Interviewer: The target is the PglD N-terminal domain-containing protein from Rhodobacterales.

Target sequence: MSPLPRIVCLGYSGNALEMFDHLSRVFRVAAFLDDNPDLAGHSFRDVPVLPMGALDQFDDAQVVVTFGSQRSIGVRAAAVARLGIARDRFATILHPAAHVSSQARIGTGTMIFPGAVVTHNARIGDHCMILPNSVVHHDVELDDHVLVGSNVTIAGHCRIGSGCYLGSASSFMNGVTVGPGSVIGMAANVILDVPAGSVMIGNPARPLSGA

Starting binder: SDKFDFMLWLVLSYEDKVSDKQIELATEAAQLESSGEDEDSEEEINELIDEFFDSLAKENPKLKELIDKFKKKN

Designer: All structures and binding effects here are computed predictions, not measurements.

Interviewer: The first step makes replacements F4N, W9Y and L12Q in the binder's first helix. F4 rests on target A78 and R82, W9 hydrogen-bonds to D35, and L12 touches F67. Any binding benefit?

Designer: None; they are a large predicted liability, with no reliable docking. Turning two hydrophobic contacts polar may be responsible.

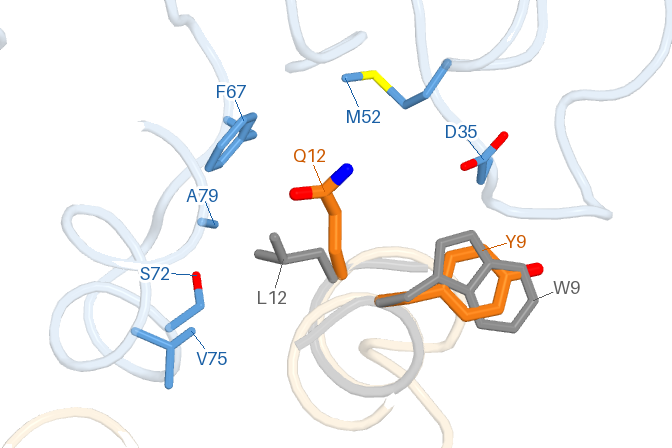
L12Q and W9Y overlaid on the earlier pose near target D35 and F67, with old side chains gray, new ones orange and target residues blue. Each close-up shows one of several predicted models, with close polar atoms joined by dashes; a bond that most other predictions lack is treated as absent in the text.

Interviewer: Do W9N, E15T and A30Y make the binder less effective? W9 meets target D35, E15 hydrogen-bonds to S69, S72 and R71, and A30, in the second helix, touches V75.

Designer: Yes, far less in the prediction, and the pose is uncertain. Threonine may lack glutamate's reach, or tyrosine may not fit.

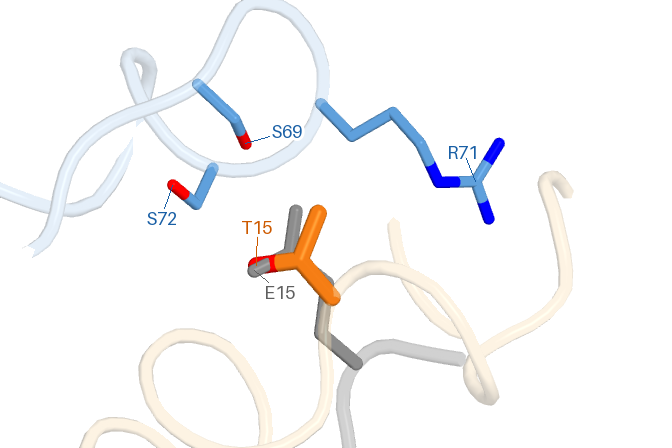
E15T beside target S69, R71 and S72.

Interviewer: Predict the consequence of L12N with A30Y, changing the residues against target F67 and V75.

Designer: Probably much weaker engagement, again without a dependable pose. Asparagine suits an aromatic neighbor poorly, and tyrosine needs much more room than alanine; either could matter.

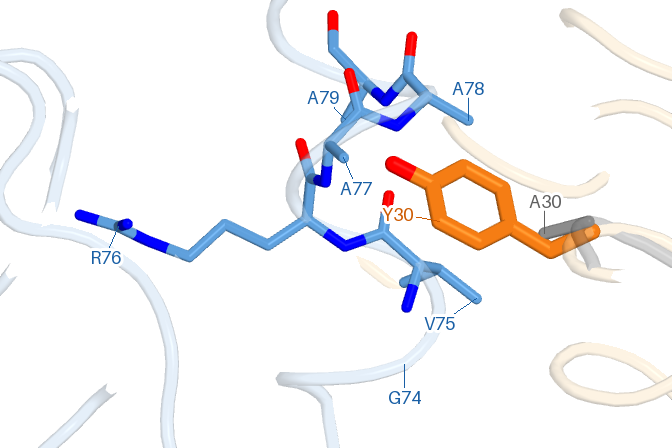
A30Y overlaid on the earlier pose near target G74, V75 and A78.

Interviewer: Any benefit from W9R, S13T and V18M? W9 and S13 touch target D35, while V18, in a loop, makes a backbone hydrogen bond with R71.

Designer: Yes, a predicted benefit, and this becomes the template. R9 forms a salt bridge with D35, T13 touches N36, and M18 keeps the backbone bond. Binder D16 also no longer sits near the like-charged target D38. Better charge matching plausibly helps, though the replacements share the credit.

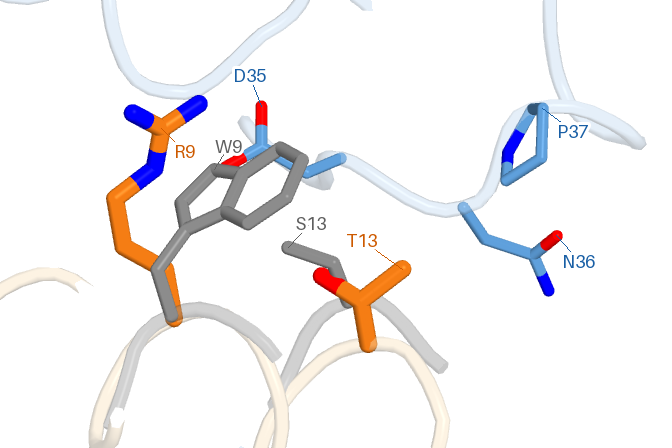
S13T and W9R beside target D35, N36 and P37.

Interviewer: Do E15Y, T27I and E33K make it less effective? E15 bonds to target S69 and R71, T27 lies on G74, and E33 pairs with R82.

Designer: Yes, less effective as modelled, so the template stays. I27 still touches G74, but Y15 gives up the S69 hydrogen bond for packing, and K33 puts positive charge beside R82. Lost bonding and repulsion may both contribute.

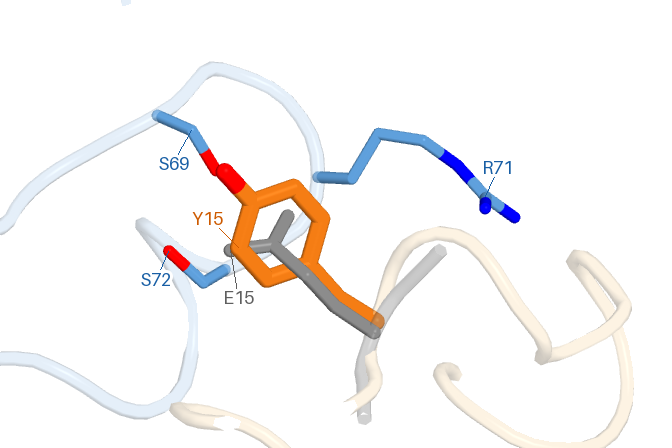
E15Y beside target S69, R71 and S72.

Interviewer: What should R9N and M18Q do to engagement? R9 pairs with target D35, and M18's backbone bonds to R71.

Designer: Probably weaken it. Q18 keeps the backbone bond, while N9 offers D35 only a neutral hydrogen bond. That suggests arginine's charge is useful, though position 18 changes too.

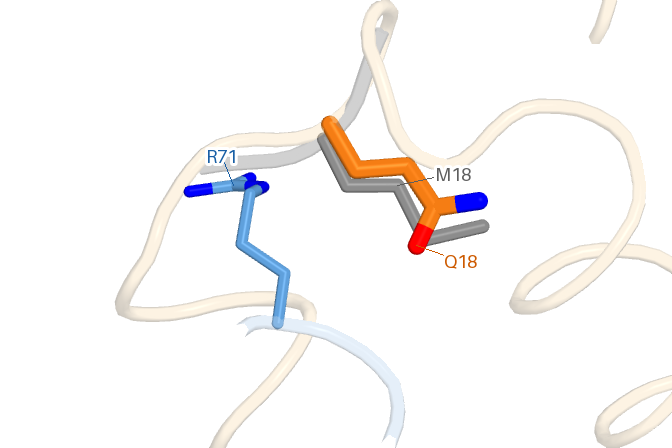
M18Q beside target R71.

Interviewer: Any benefit from V11A and Q31R? V11, in the first helix, touches target S72 and V75; Q31, in the second, has no consistent partner.

Designer: None; the predicted cost is large. A11 keeps V75 but loses S72, and R31 finds no partner. Thinner packing may hurt, but binder E15 gains bonds to S72, so the contacts hardly explain the size of the drop.

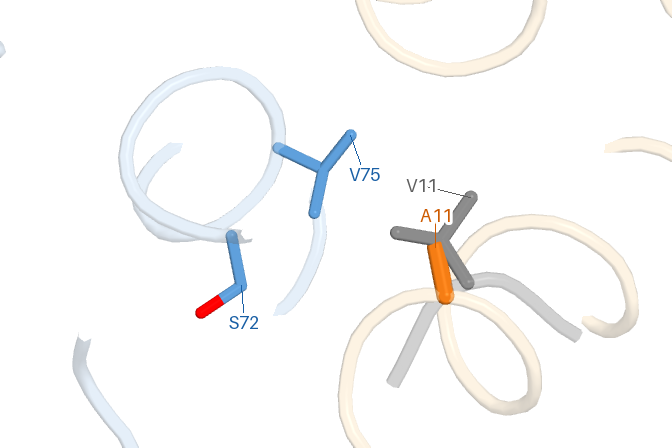
V11A beside target S72 and V75.

Interviewer: Do V11F, I23W and A30Q reduce effectiveness? V11 meets target S72 and V75, I23 in the second helix leans on R71, and A30 touches V75.

Designer: Yes, greatly in the prediction, leaving no trustworthy placement. Every side chain grows, so crowding is a reasonable guess.

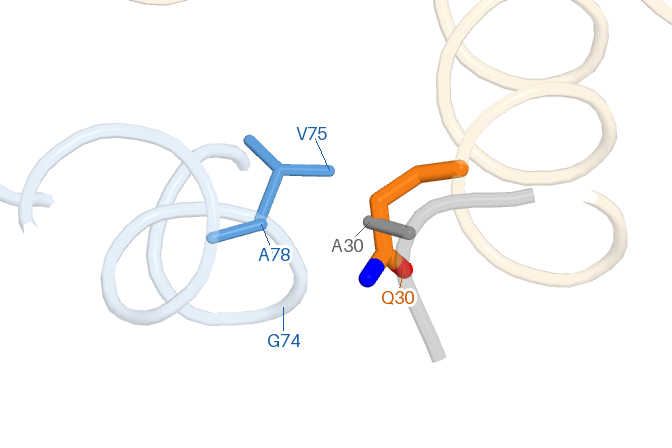
A30Q near target G74, V75 and A78.

Interviewer: Predict the consequence of T13I and S34L. T13 touches target N36, and S34, in the second helix, makes no lasting contact.

Designer: Probably stronger engagement, and this is the new template. I13 spans D35 and N36, L34 covers A77 and A78, and binder Q31 now hydrogen-bonds to the backbone of target G74. Leucine suits those exposed methyl groups, and added packing at either position could explain the gain.

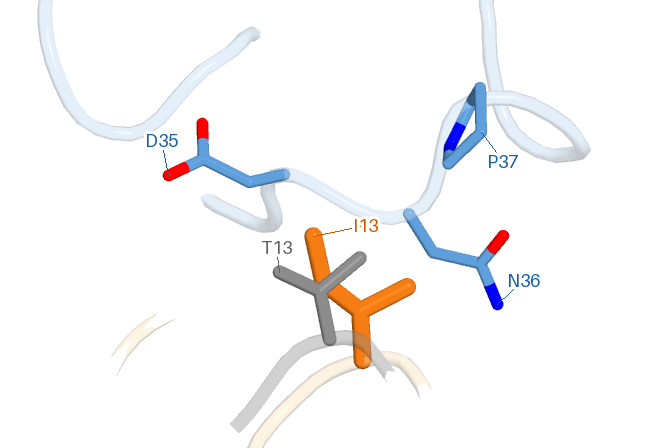
T13I beside target D35, N36 and P37.

Interviewer: Any benefit from E15F and Q31I? E15 bonds to target S69 and R71, and Q31 to G74.

Designer: None; they're a predicted liability. F15 lies against S69, R71 and S72 and keeps the backbone bond to R71, but loses the bond to S69. I31 loses G74. Nonpolar side chains apparently cannot make up for those hydrogen bonds.

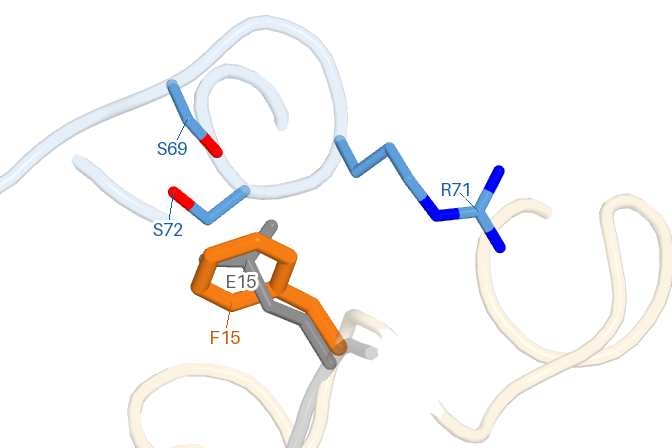
E15F beside target S69, R71 and S72.

Interviewer: Do Y14V, A30M and L34A make it less effective? Y14, in the first helix, grazes target P37, A30 meets V75, and L34 covers A77 and A78.

Designer: Yes, far less by prediction, with no settled pose. Shortening L34 may sacrifice packing, and again a large drop accompanies a bulky residue at 30, although that change never comes alone.

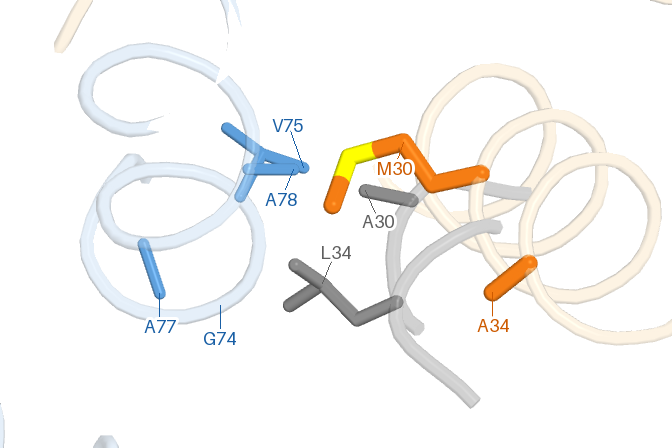
A30M and L34A near target G74, V75, A77 and A78.

Interviewer: What do you expect from F4L, A30S and S41A? F4 touches target A78 and R82, A30 touches V75, and S41, in the third helix, has no regular contact.

Designer: Probably little change in engagement, so the template stands. L4 keeps only R82, and A41 stays unengaged. S30 retains V75 and hydrogen-bonds to the backbone of G74, presumably because serine is small enough to fit.

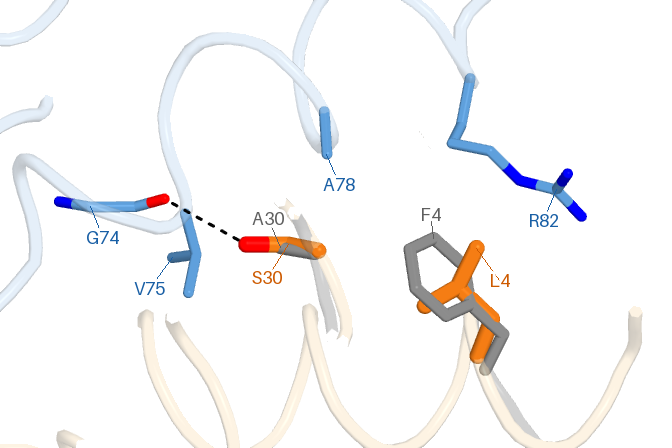
A30S and F4L beside target G74, V75, A78 and R82.

Interviewer: Any benefit from L12F, E15V and A30G? L12 meets target F67, E15 bonds to S69 and R71, and A30 touches V75.

Designer: None; predicted binding weakens. F12 reaches beyond F67 to S72, V75, R76 and A79, but V15 loses the S69 bond, and G30 leaves V75 and only brushes A78. Glycine can also loosen a helix. These losses may mask any value in the phenylalanine.

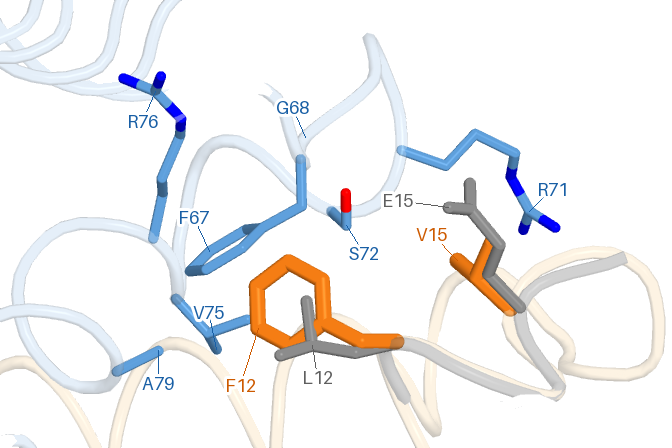
L12F and E15V near target F67, R71, S72 and V75.

Interviewer: Do L8I, G36S and D40E reduce effectiveness? L8, in the first helix, lies on target V75, A78 and A79. Loop residue G36 and third-helix D40 have no stable contacts.

Designer: No; it's predicted to be about equally effective, and the template stays. I8 keeps V75 and A79 but drops A78, while S36 and E40 remain uninvolved. A similar hydrophobic side chain seems to suffice at 8.

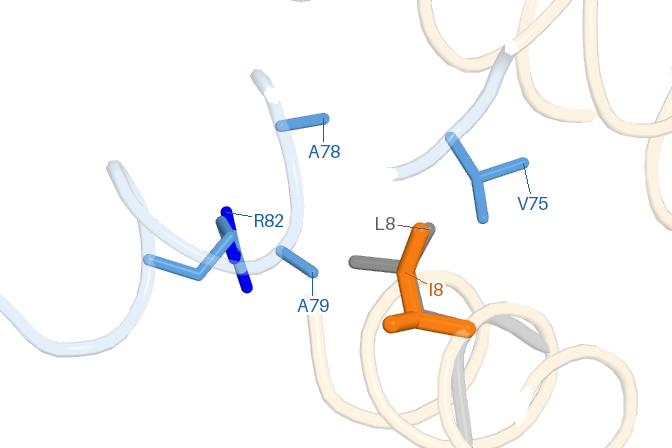
L8I beside target V75, A78, A79 and R82.

Interviewer: Predict the consequence of I13R and M18F. I13 rests on target D35 and N36, and M18's backbone bonds to R71.

Designer: Probably much weaker engagement. R13 shifts to P37 without forming a salt bridge to D35, and binder V11 loses target S72. F18 keeps the backbone bond. Lost packing may contribute, but phenylalanine's bulk could too.

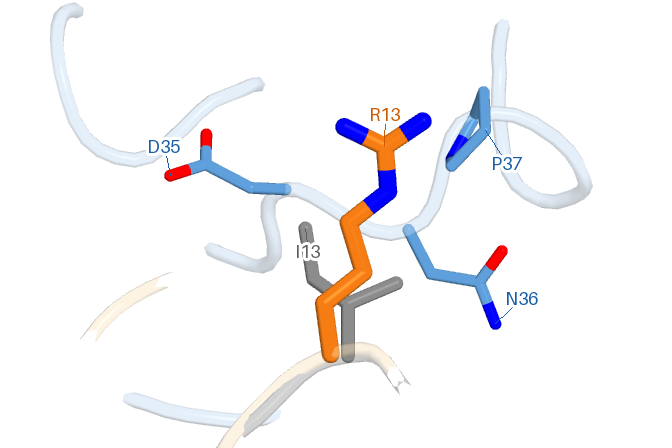
I13R near target D35, N36 and P37.

Interviewer: Any benefit from F4L with D16N? F4 touches target A78 and R82, and D16, in the first helix, just skims R71.

Designer: No real predicted benefit or harm. L4 again keeps only R82, and N16 remains marginal. Neither the ring at 4 nor the charge at 16 appears essential.

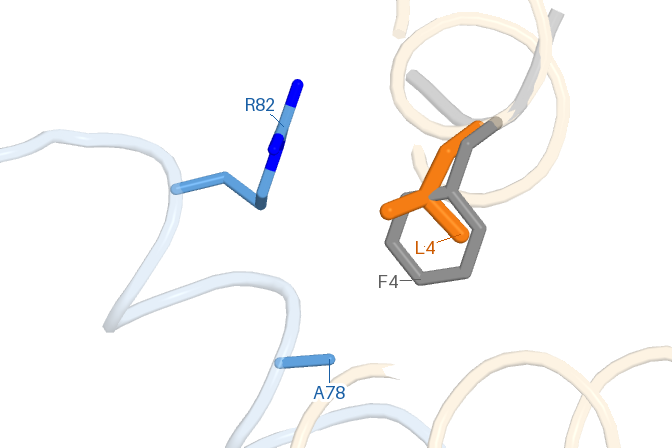
F4L beside target A78 and R82.

Interviewer: Which design comes out best?

Designer: The template carrying W9R, S13I, V18M and S34L. It is predicted to bind better than the start, with a confidently modelled interface.

Final binder: SDKFDFMLRLVLIYEDKMSDKQIELATEAAQLELSGEDEDSEEEINELIDEFFDSLAKENPKLKELIDKFKKKN

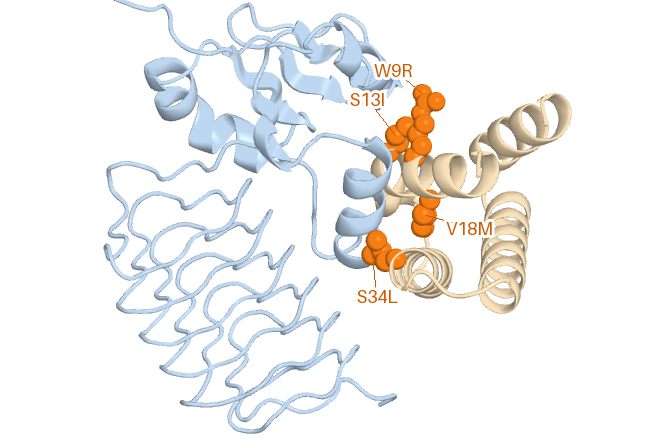
The final complex, with the target pale blue, the binder pale orange and side chains that differ from the start as orange spheres.

Interviewer: What does this target want from a binder?

Designer: The predictions favor hydrophobic side chains at binder positions 4, 8, 11, 12 and 34, covering target F67 and the helix around V75 and A78, with small alanine or serine at 30. They favor arginine at 9 and isoleucine at 13 against target D35 and N36. Polar contacts complete the interface: binder E15 with target S69, Q31 with G74, D20 and the backbone at 18 with R71, and D5 and E33 with R82.

Since the replacements come in groups, individual blame is tentative. Still, the predictions argue against bulk at 30, polar residues at 12, shrinking 11 or 34, arginine at 13, giving up glutamate at 15, and positive charge facing target R82.